Side-chain replacements in a nanobody against redox-active disulfide protein 2

The target is bacterial redox-active disulfide protein 2: MDIKVLGMGCANCEKLERMVFNALAELNIDANVQKVQDIPEIMKYGVMSTPGLVINEKVVLSGRVPSKAELEKIILEHANQ

The starting nanobody, numbered sequentially along its chain: QVQLQESGGGLVQPGGSLRLSCAASGFLTGISYDSWVRQAPGEGREWVSSIQNIDGRTFYAKSVKGRFTIARDNVKNTLYLLMDSLKSDDTAVYYCAKLVKYERGDRNSWGQGTQVTVSS

Computed backbone of the complex, before any changes:
Amino acid sequence: MDIKVLGMGCANCEKLERMVFNALAELNIDANVQKVQDIPEIMKYGVMSTPGLVINEKVVLSGRVPSKAELEKIILEHANQ
Amino acid sequence: QVQLQESGGGLVQPGGSLRLSCAASGFLTGISYDSWVRQAPGEGREWVSSIQNIDGRTFYAKSVKGRFTIARDNVKNTLYLLMDSLKSDDTAVYYCAKLVKYERGDRNSWGQGTQVTVSS
């Protein structure tokens, strides 16, 4: 499972990245996590705002930081695929 | 609110040239990156080129470097993509985008796209 956090180093982008690492640890799930700050890669996903959360090359949310419960649900849904 | 409108797309023969324009309606303050992104049928988005509003630096994908030129006219608030030596695999819908950096998150405005077709 590949997870990318998109954004040019915004405060909410950093918060989402920390939440992703914490959620993976709590769920005991292995994933490759990348922070994506470069313009070419951000533009590839066509997001309208950041932070963007991308799992297995699909944008699953953008422009907000989810609750801990919502984030864990999203991760579990994609781990079972 | 910034709205972006592309124009200048069309049908062109291999080796030909074309100039795309992206007119912005509205004004933005702050640091922005103006970009061209293309999408061929059945493919994902491919970043083509960007220009930074502060220092004017330009960036190009390897597939277009030396053939395409990005430029910005600040008086007309218009972004350009000058395309030379066009190839059939440059066929795509070309979108302009303006990515603006804000403290809590970035905002990215997209145009509706303009079709470029290079027939071999």

All structures and binding outcomes here are computed predictions, and none has been checked by experiment.

Q: What does R107L do in the binder's CDR3 loop?

A: It lowers predicted affinity relative to the starting design, our baseline. R107 only grazes target M48 and S49, and the leucine variant cannot be placed reliably on the target. Such light contacts do not explain the loss.

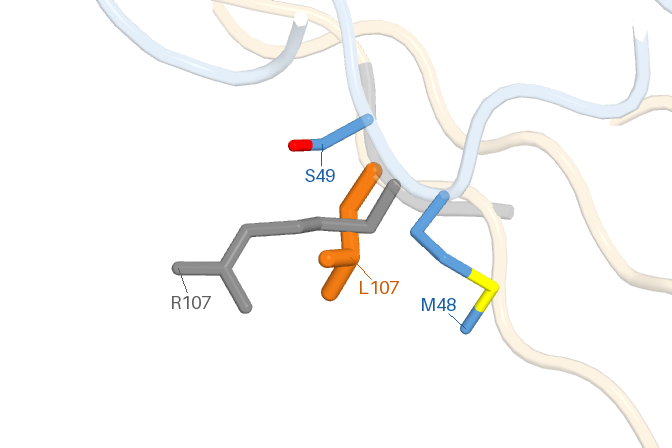
R107L beside target M48 and S49, with the old side chain in gray, the new one in orange and target residues in blue. The close-ups each come from a single predicted structure, whose polar contacts are dashed; the text goes by what most predictions agree on, which may be fewer bonds.

Q: What about K101P, also in CDR3?

A: The variant is a poorer predicted binder. K101 rests against target M8 and hydrogen-bonds to its backbone. Proline cannot donate that bond and also restricts the loop's shape. Either could matter, though the variant's binding geometry is uncertain.

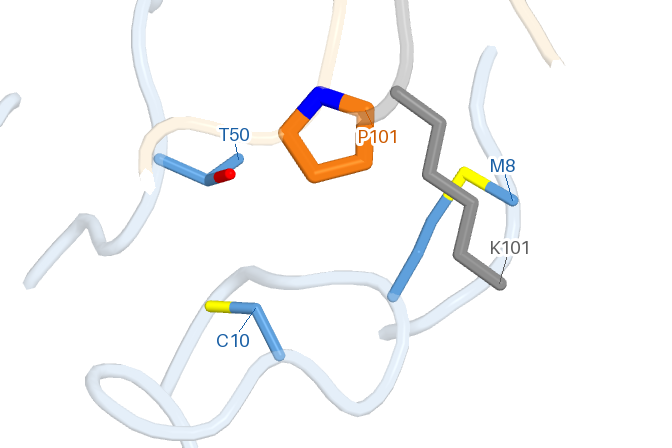
K101P with target M8, C10 and T50.

Q: How does the CDR3 pair L99F+E103D fare?

A: Predicted affinity is lower. In the baseline, L99 lies against target M8 and M43, while E103 makes a backbone-to-backbone hydrogen bond with target A11. Phenylalanine adds bulk and aspartate shortens the acidic side chain, but without a dependable model or separate trials, neither can take the blame.

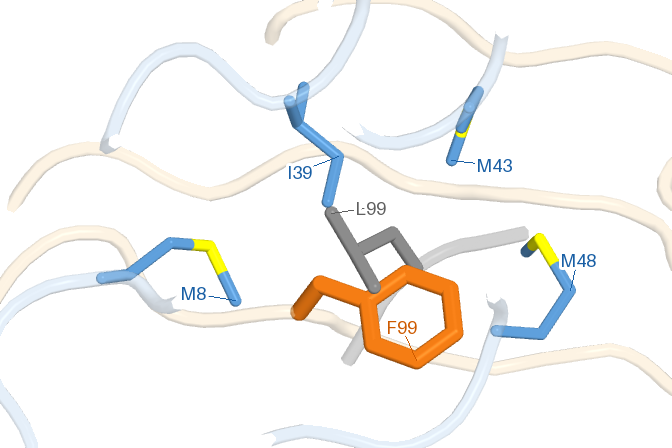
L99F among target M8, I39, M43 and M48.

Q: What happens with Y33N+A97Y, in CDR1 and CDR3?

A: This pair makes a poorer predicted binder. Y33 covers target M8 and I39, and the small A97 touches target M43. The replacements take a ring away from one hydrophobic contact and add one where room may be limited. How the variant would sit is unclear.

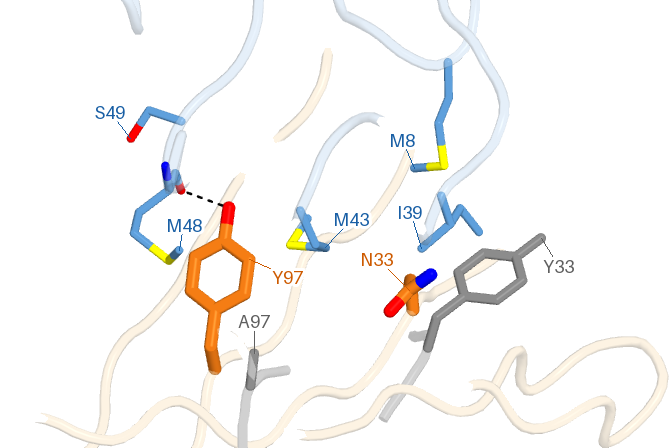
Y33N+A97Y near target M8, I39 and M43.

Q: What does L99W do by itself?

A: Predicted affinity falls below the baseline's. Tryptophan is hydrophobic like leucine, but much larger and more rigid. No convincing arrangement of the complex emerges, so it is only an inference that the space by target M8 and M43 suits the smaller residue.

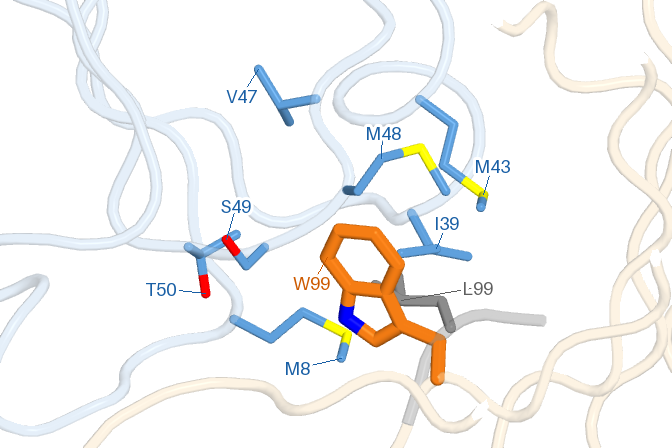
L99W with target residues including M8, I39 and M43.

Q: How does the binder respond to D106I in CDR3?

A: It becomes a poorer predicted binder. D106 nestles against target M8 and T50, hydrogen-bonds to the M8 backbone, and bonds to T50 through both its backbone and its side chain. Isoleucine's side chain cannot form hydrogen bonds, a plausible cost, although its own contacts remain unresolved.

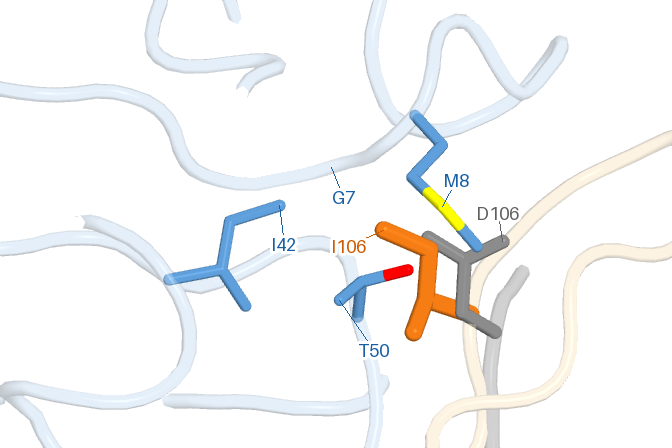
D106I laid onto the baseline's pose, with target G7, M8, I42 and T50.

Q: What comes of L99R+G105E, both in CDR3?

A: The result is lower predicted affinity. Arginine brings charge to L99's hydrophobic contact with target M8 and M43. Glutamate replaces a flexible glycine that just brushes target C10 and T50. Either could be disruptive, and the variant's placement is too uncertain to tell.

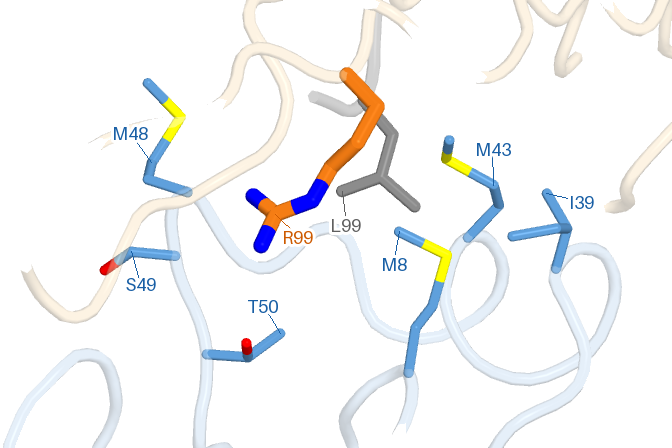
L99R overlaid on the baseline's pose, near target M8, I39 and M43.

Q: And D106L?

A: This is a poorer predicted binder than the baseline. As with isoleucine, there is no trustworthy picture of the complex. Two differently shaped hydrocarbons giving the same outcome suggests that aspartate's polar contacts with target M8 and T50 matter.

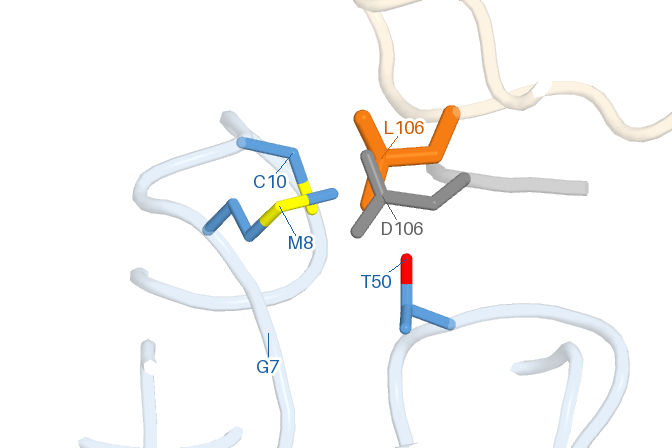
D106L beside target G7, M8, C10 and T50.

Q: What is the effect of K101V+R104Y in CDR3?

A: Predicted affinity is higher, and this variant becomes the baseline. V101 gives up lysine's hydrogen bond to the backbone of target M8 but still leans on that residue. Y104 keeps the backbone hydrogen bond to target N12 and adds packing against target A11. Elsewhere, binder L99 loses its contact with target M8.

Trading two long, charged side chains for more hydrophobic ones may suit the nonpolar methionine and alanine they face. The trial cannot divide the credit between them.

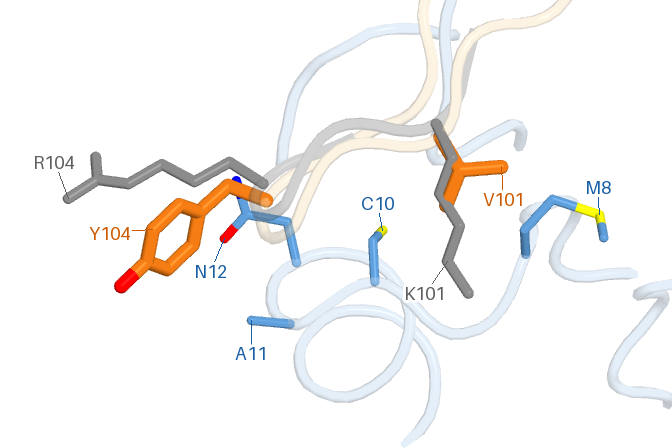
K101V+R104Y with target M8, C10, A11 and N12.

Q: How does Y33Q+S35Y in CDR1 compare with this baseline?

A: It is a far poorer predicted binder. Glutamine removes the ring lying against target M8 and I39, while tyrosine enlarges a serine that scarcely reaches target I39 and M43. Lost packing and crowding are both possible, but the variant has no reliably modelled position.

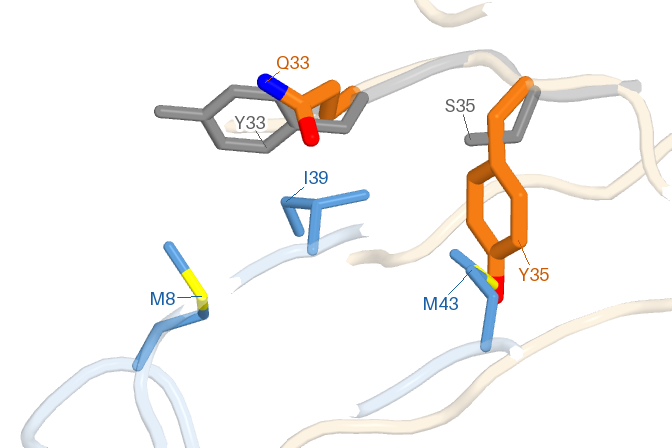
Y33Q+S35Y superimposed on the baseline's pose, with target M8, I39 and M43.

Q: What about Y33F+S35T at the same positions?

A: Predicted affinity is much lower. The chemical changes are small: the ring facing target M8 and I39 loses its hydroxyl, and the serine near target I39 and M43 gains a methyl group. The new geometry is uncertain, and the old contacts do not account for so large a drop.

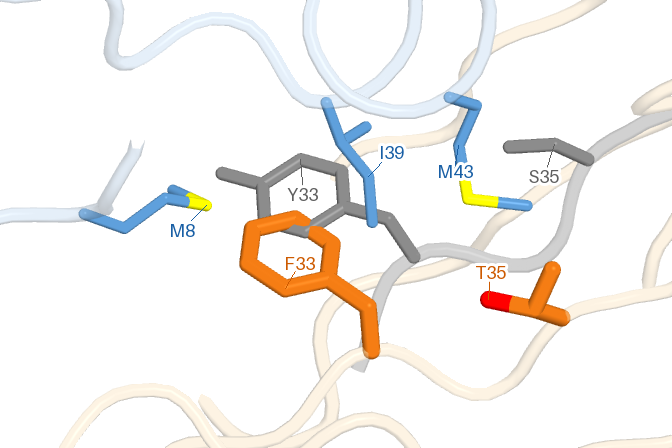
Y33F+S35T next to target M8, I39 and M43.

Q: What does N108I do, near the end of CDR3?

A: It gives a far better predicted binder and is carried into the baseline. N108 touches target M43 and M48 and hydrogen-bonds to the backbone of target V47. Isoleucine gives up that bond but packs against all three residues, keeping the backbone-to-backbone bond with M48. Binder L99 regains target M8, while binder W47 and A97 lose contact with target M43.

Two methionines and a valine make a greasy patch, which probably rewards a branched hydrocarbon more than a polar amide that must shed water to bind.

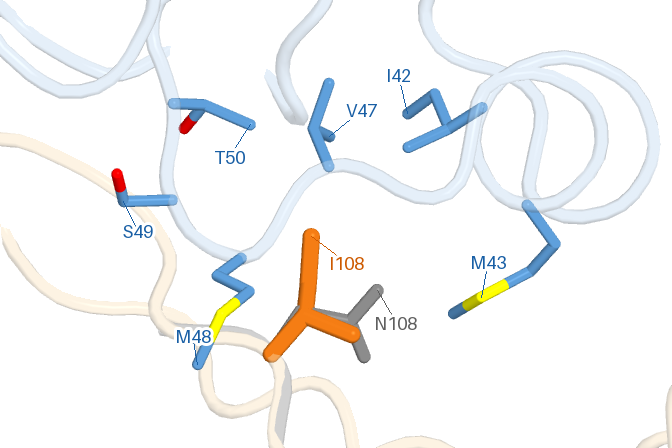
N108I among target residues including M43, V47 and M48.

Q: What follows from L28V+Y102G, in CDR1 and CDR3?

A: Predicted affinity rises, so both replacements join the baseline. Binder position 28 has no consistent target contact before or after, and position 102 only skims target C10 in either form. Binder W47 recovers its contact with target M43, and Y104 loses some packing against target N12. An effect on loop shape is conceivable, but the contacts leave the gain unexplained.

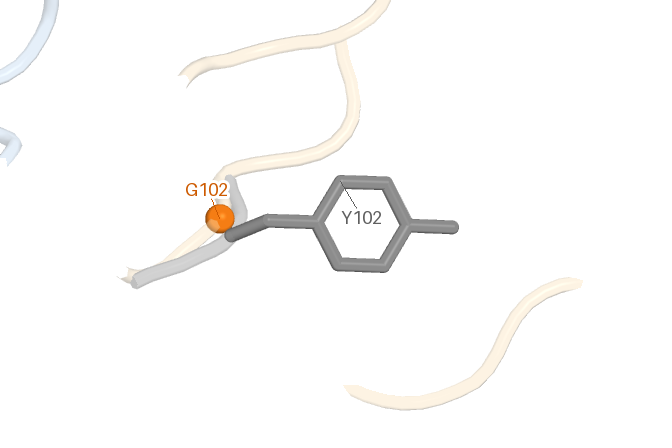
Y102G, with no target residue close enough to be drawn.

Q: How does D106T+R107L perform?

A: It is a much poorer predicted binder. T106 retains the hydrogen bonds to target T50 and still touches target M8, but loses the bond to M8's backbone and the packing against T50. L107, like arginine, hardly meets target M48 and S49. Binder W47, L99 and V101 lose their respective contacts with target M43, I39 and M8, while binder A97 gains one with M43. Since R107L alone lowers predicted affinity in the starting design, both replacements may contribute.

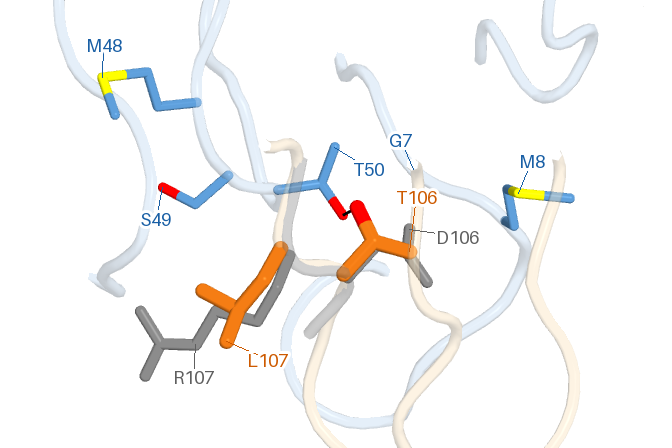
D106T+R107L with target G7, M8, M48, S49 and T50.

Q: What happens with I108L?

A: Predicted affinity is lower. Leucine preserves the packing against target M43, V47 and M48 and the backbone bond with M48. It also reaches target S49, and binder S35 and A97 pick up contacts with target M43. The added contacts do not explain a loss. Perhaps isoleucine's branch, closer to the backbone, better fits the patch or steadies the extended chain.

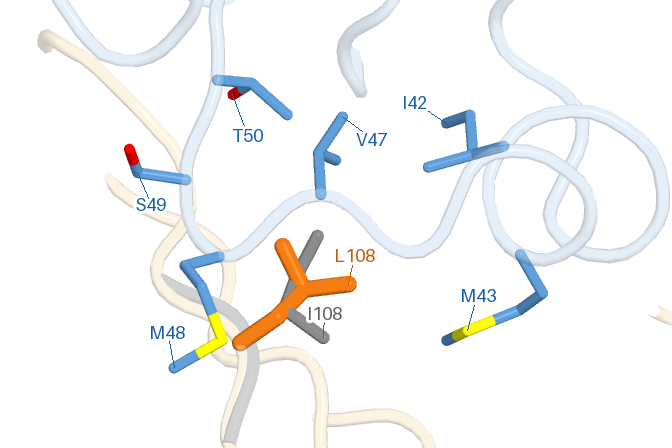
I108L near target M43, V47, M48 and S49.

Q: Where does Y33L leave the design?

A: It leaves it a far poorer predicted binder. Leucine still meets target I39 but no longer reaches target M8. Binder V101 also loses M8, L99 loses target I39, and target M43 swaps its contact with binder W47 for one with A97. This single replacement suggests that tyrosine's reach and shape help seat the neighbouring residues too.

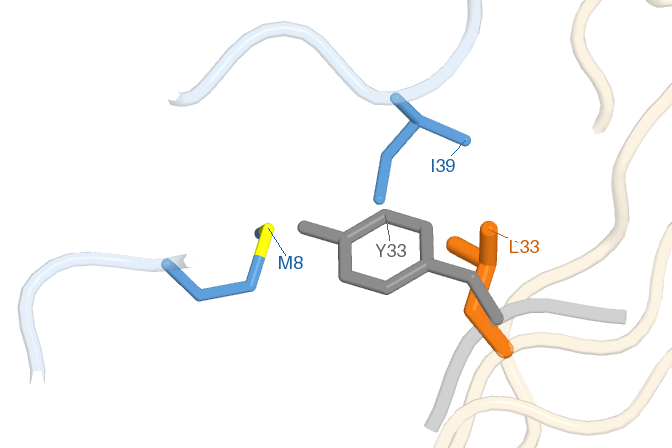
Y33L beside target M8 and I39.

Q: What is the outcome of V101A+D106G?

A: Predicted affinity drops sharply. A101 makes no lasting contact with the target, and G106 keeps only its backbone hydrogen bonds to target T50, so both positions let go of target M8. Binder L99 loses target I39, and A97 takes over from W47 in touching target M43. Shrinking both side chains probably leaves M8 poorly covered.

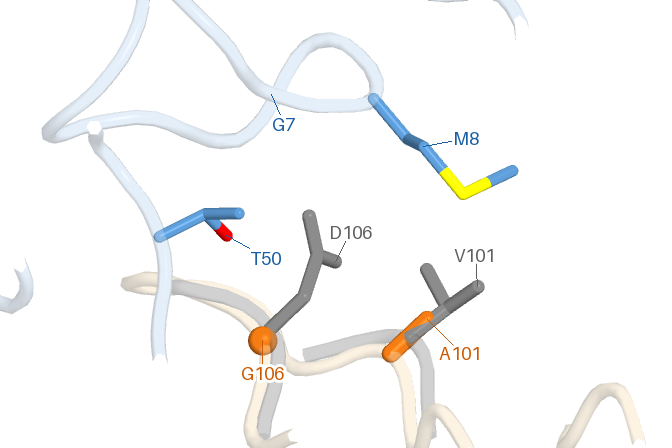
V101A+D106G with target G7, M8 and T50.

Q: What does D106S do on its own?

A: It yields a poorer predicted binder. Serine keeps the backbone hydrogen bonds to target T50 but loses aspartate's side-chain bonds and packing with target M8 and T50. Binder V101 slips off M8, and binder A97 touches target M43 while W47 no longer does. Polarity alone seems insufficient, so aspartate's length or charge may matter.

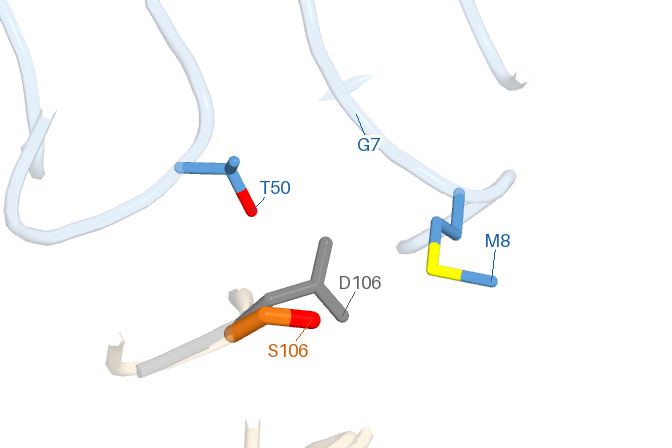
D106S next to target G7, M8 and T50.

The best design in the series carries L28V+K101V+Y102G+R104Y+N108I. It is a far better predicted binder than the start, and its interface is modelled with confidence.

Its sequence is: QVQLQESGGGLVQPGGSLRLSCAASGFVTGISYDSWVRQAPGEGREWVSSIQNIDGRTFYAKSVKGRFTIARDNVKNTLYLLMDSLKSDDTAVYYCAKLVVGEYGDRISWGQGTQVTVSS

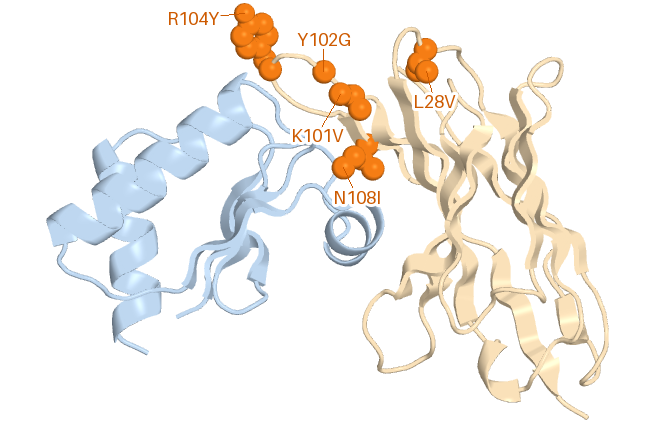
The whole final complex, with the target in pale blue, the binder in pale orange and the side chains that differ from the start as orange spheres.

Against this target, the predictions favor hydrophobic packing around its M8, I39, M43, V47 and M48, supported by hydrogen bonds along the binder's CDR3. In the binder, they prefer tyrosine at 33, a medium-sized leucine at 99, and isoleucine over asparagine or leucine at 108. Aspartate at 106 is the favored polar anchor, bonding to target M8 and T50. Uncharged V101 and Y104 are favored as a pair, facing target M8 and A11, as are V28 and G102, for less evident reasons.

The binder's E103 adds a backbone bond to target A11, and its framework residues V37, R45, W47 and W110 cover the target from P40 to V47. Those framework positions are never varied, so their preferences are unknown.

The predictions argue against tryptophan at binder position 99, proline at 101, leucine at 107, and hydrophobic or very small side chains at 106. Every variant that replaces L99, Y33 or D106 has lower predicted affinity, although several carry a second replacement that may share the blame.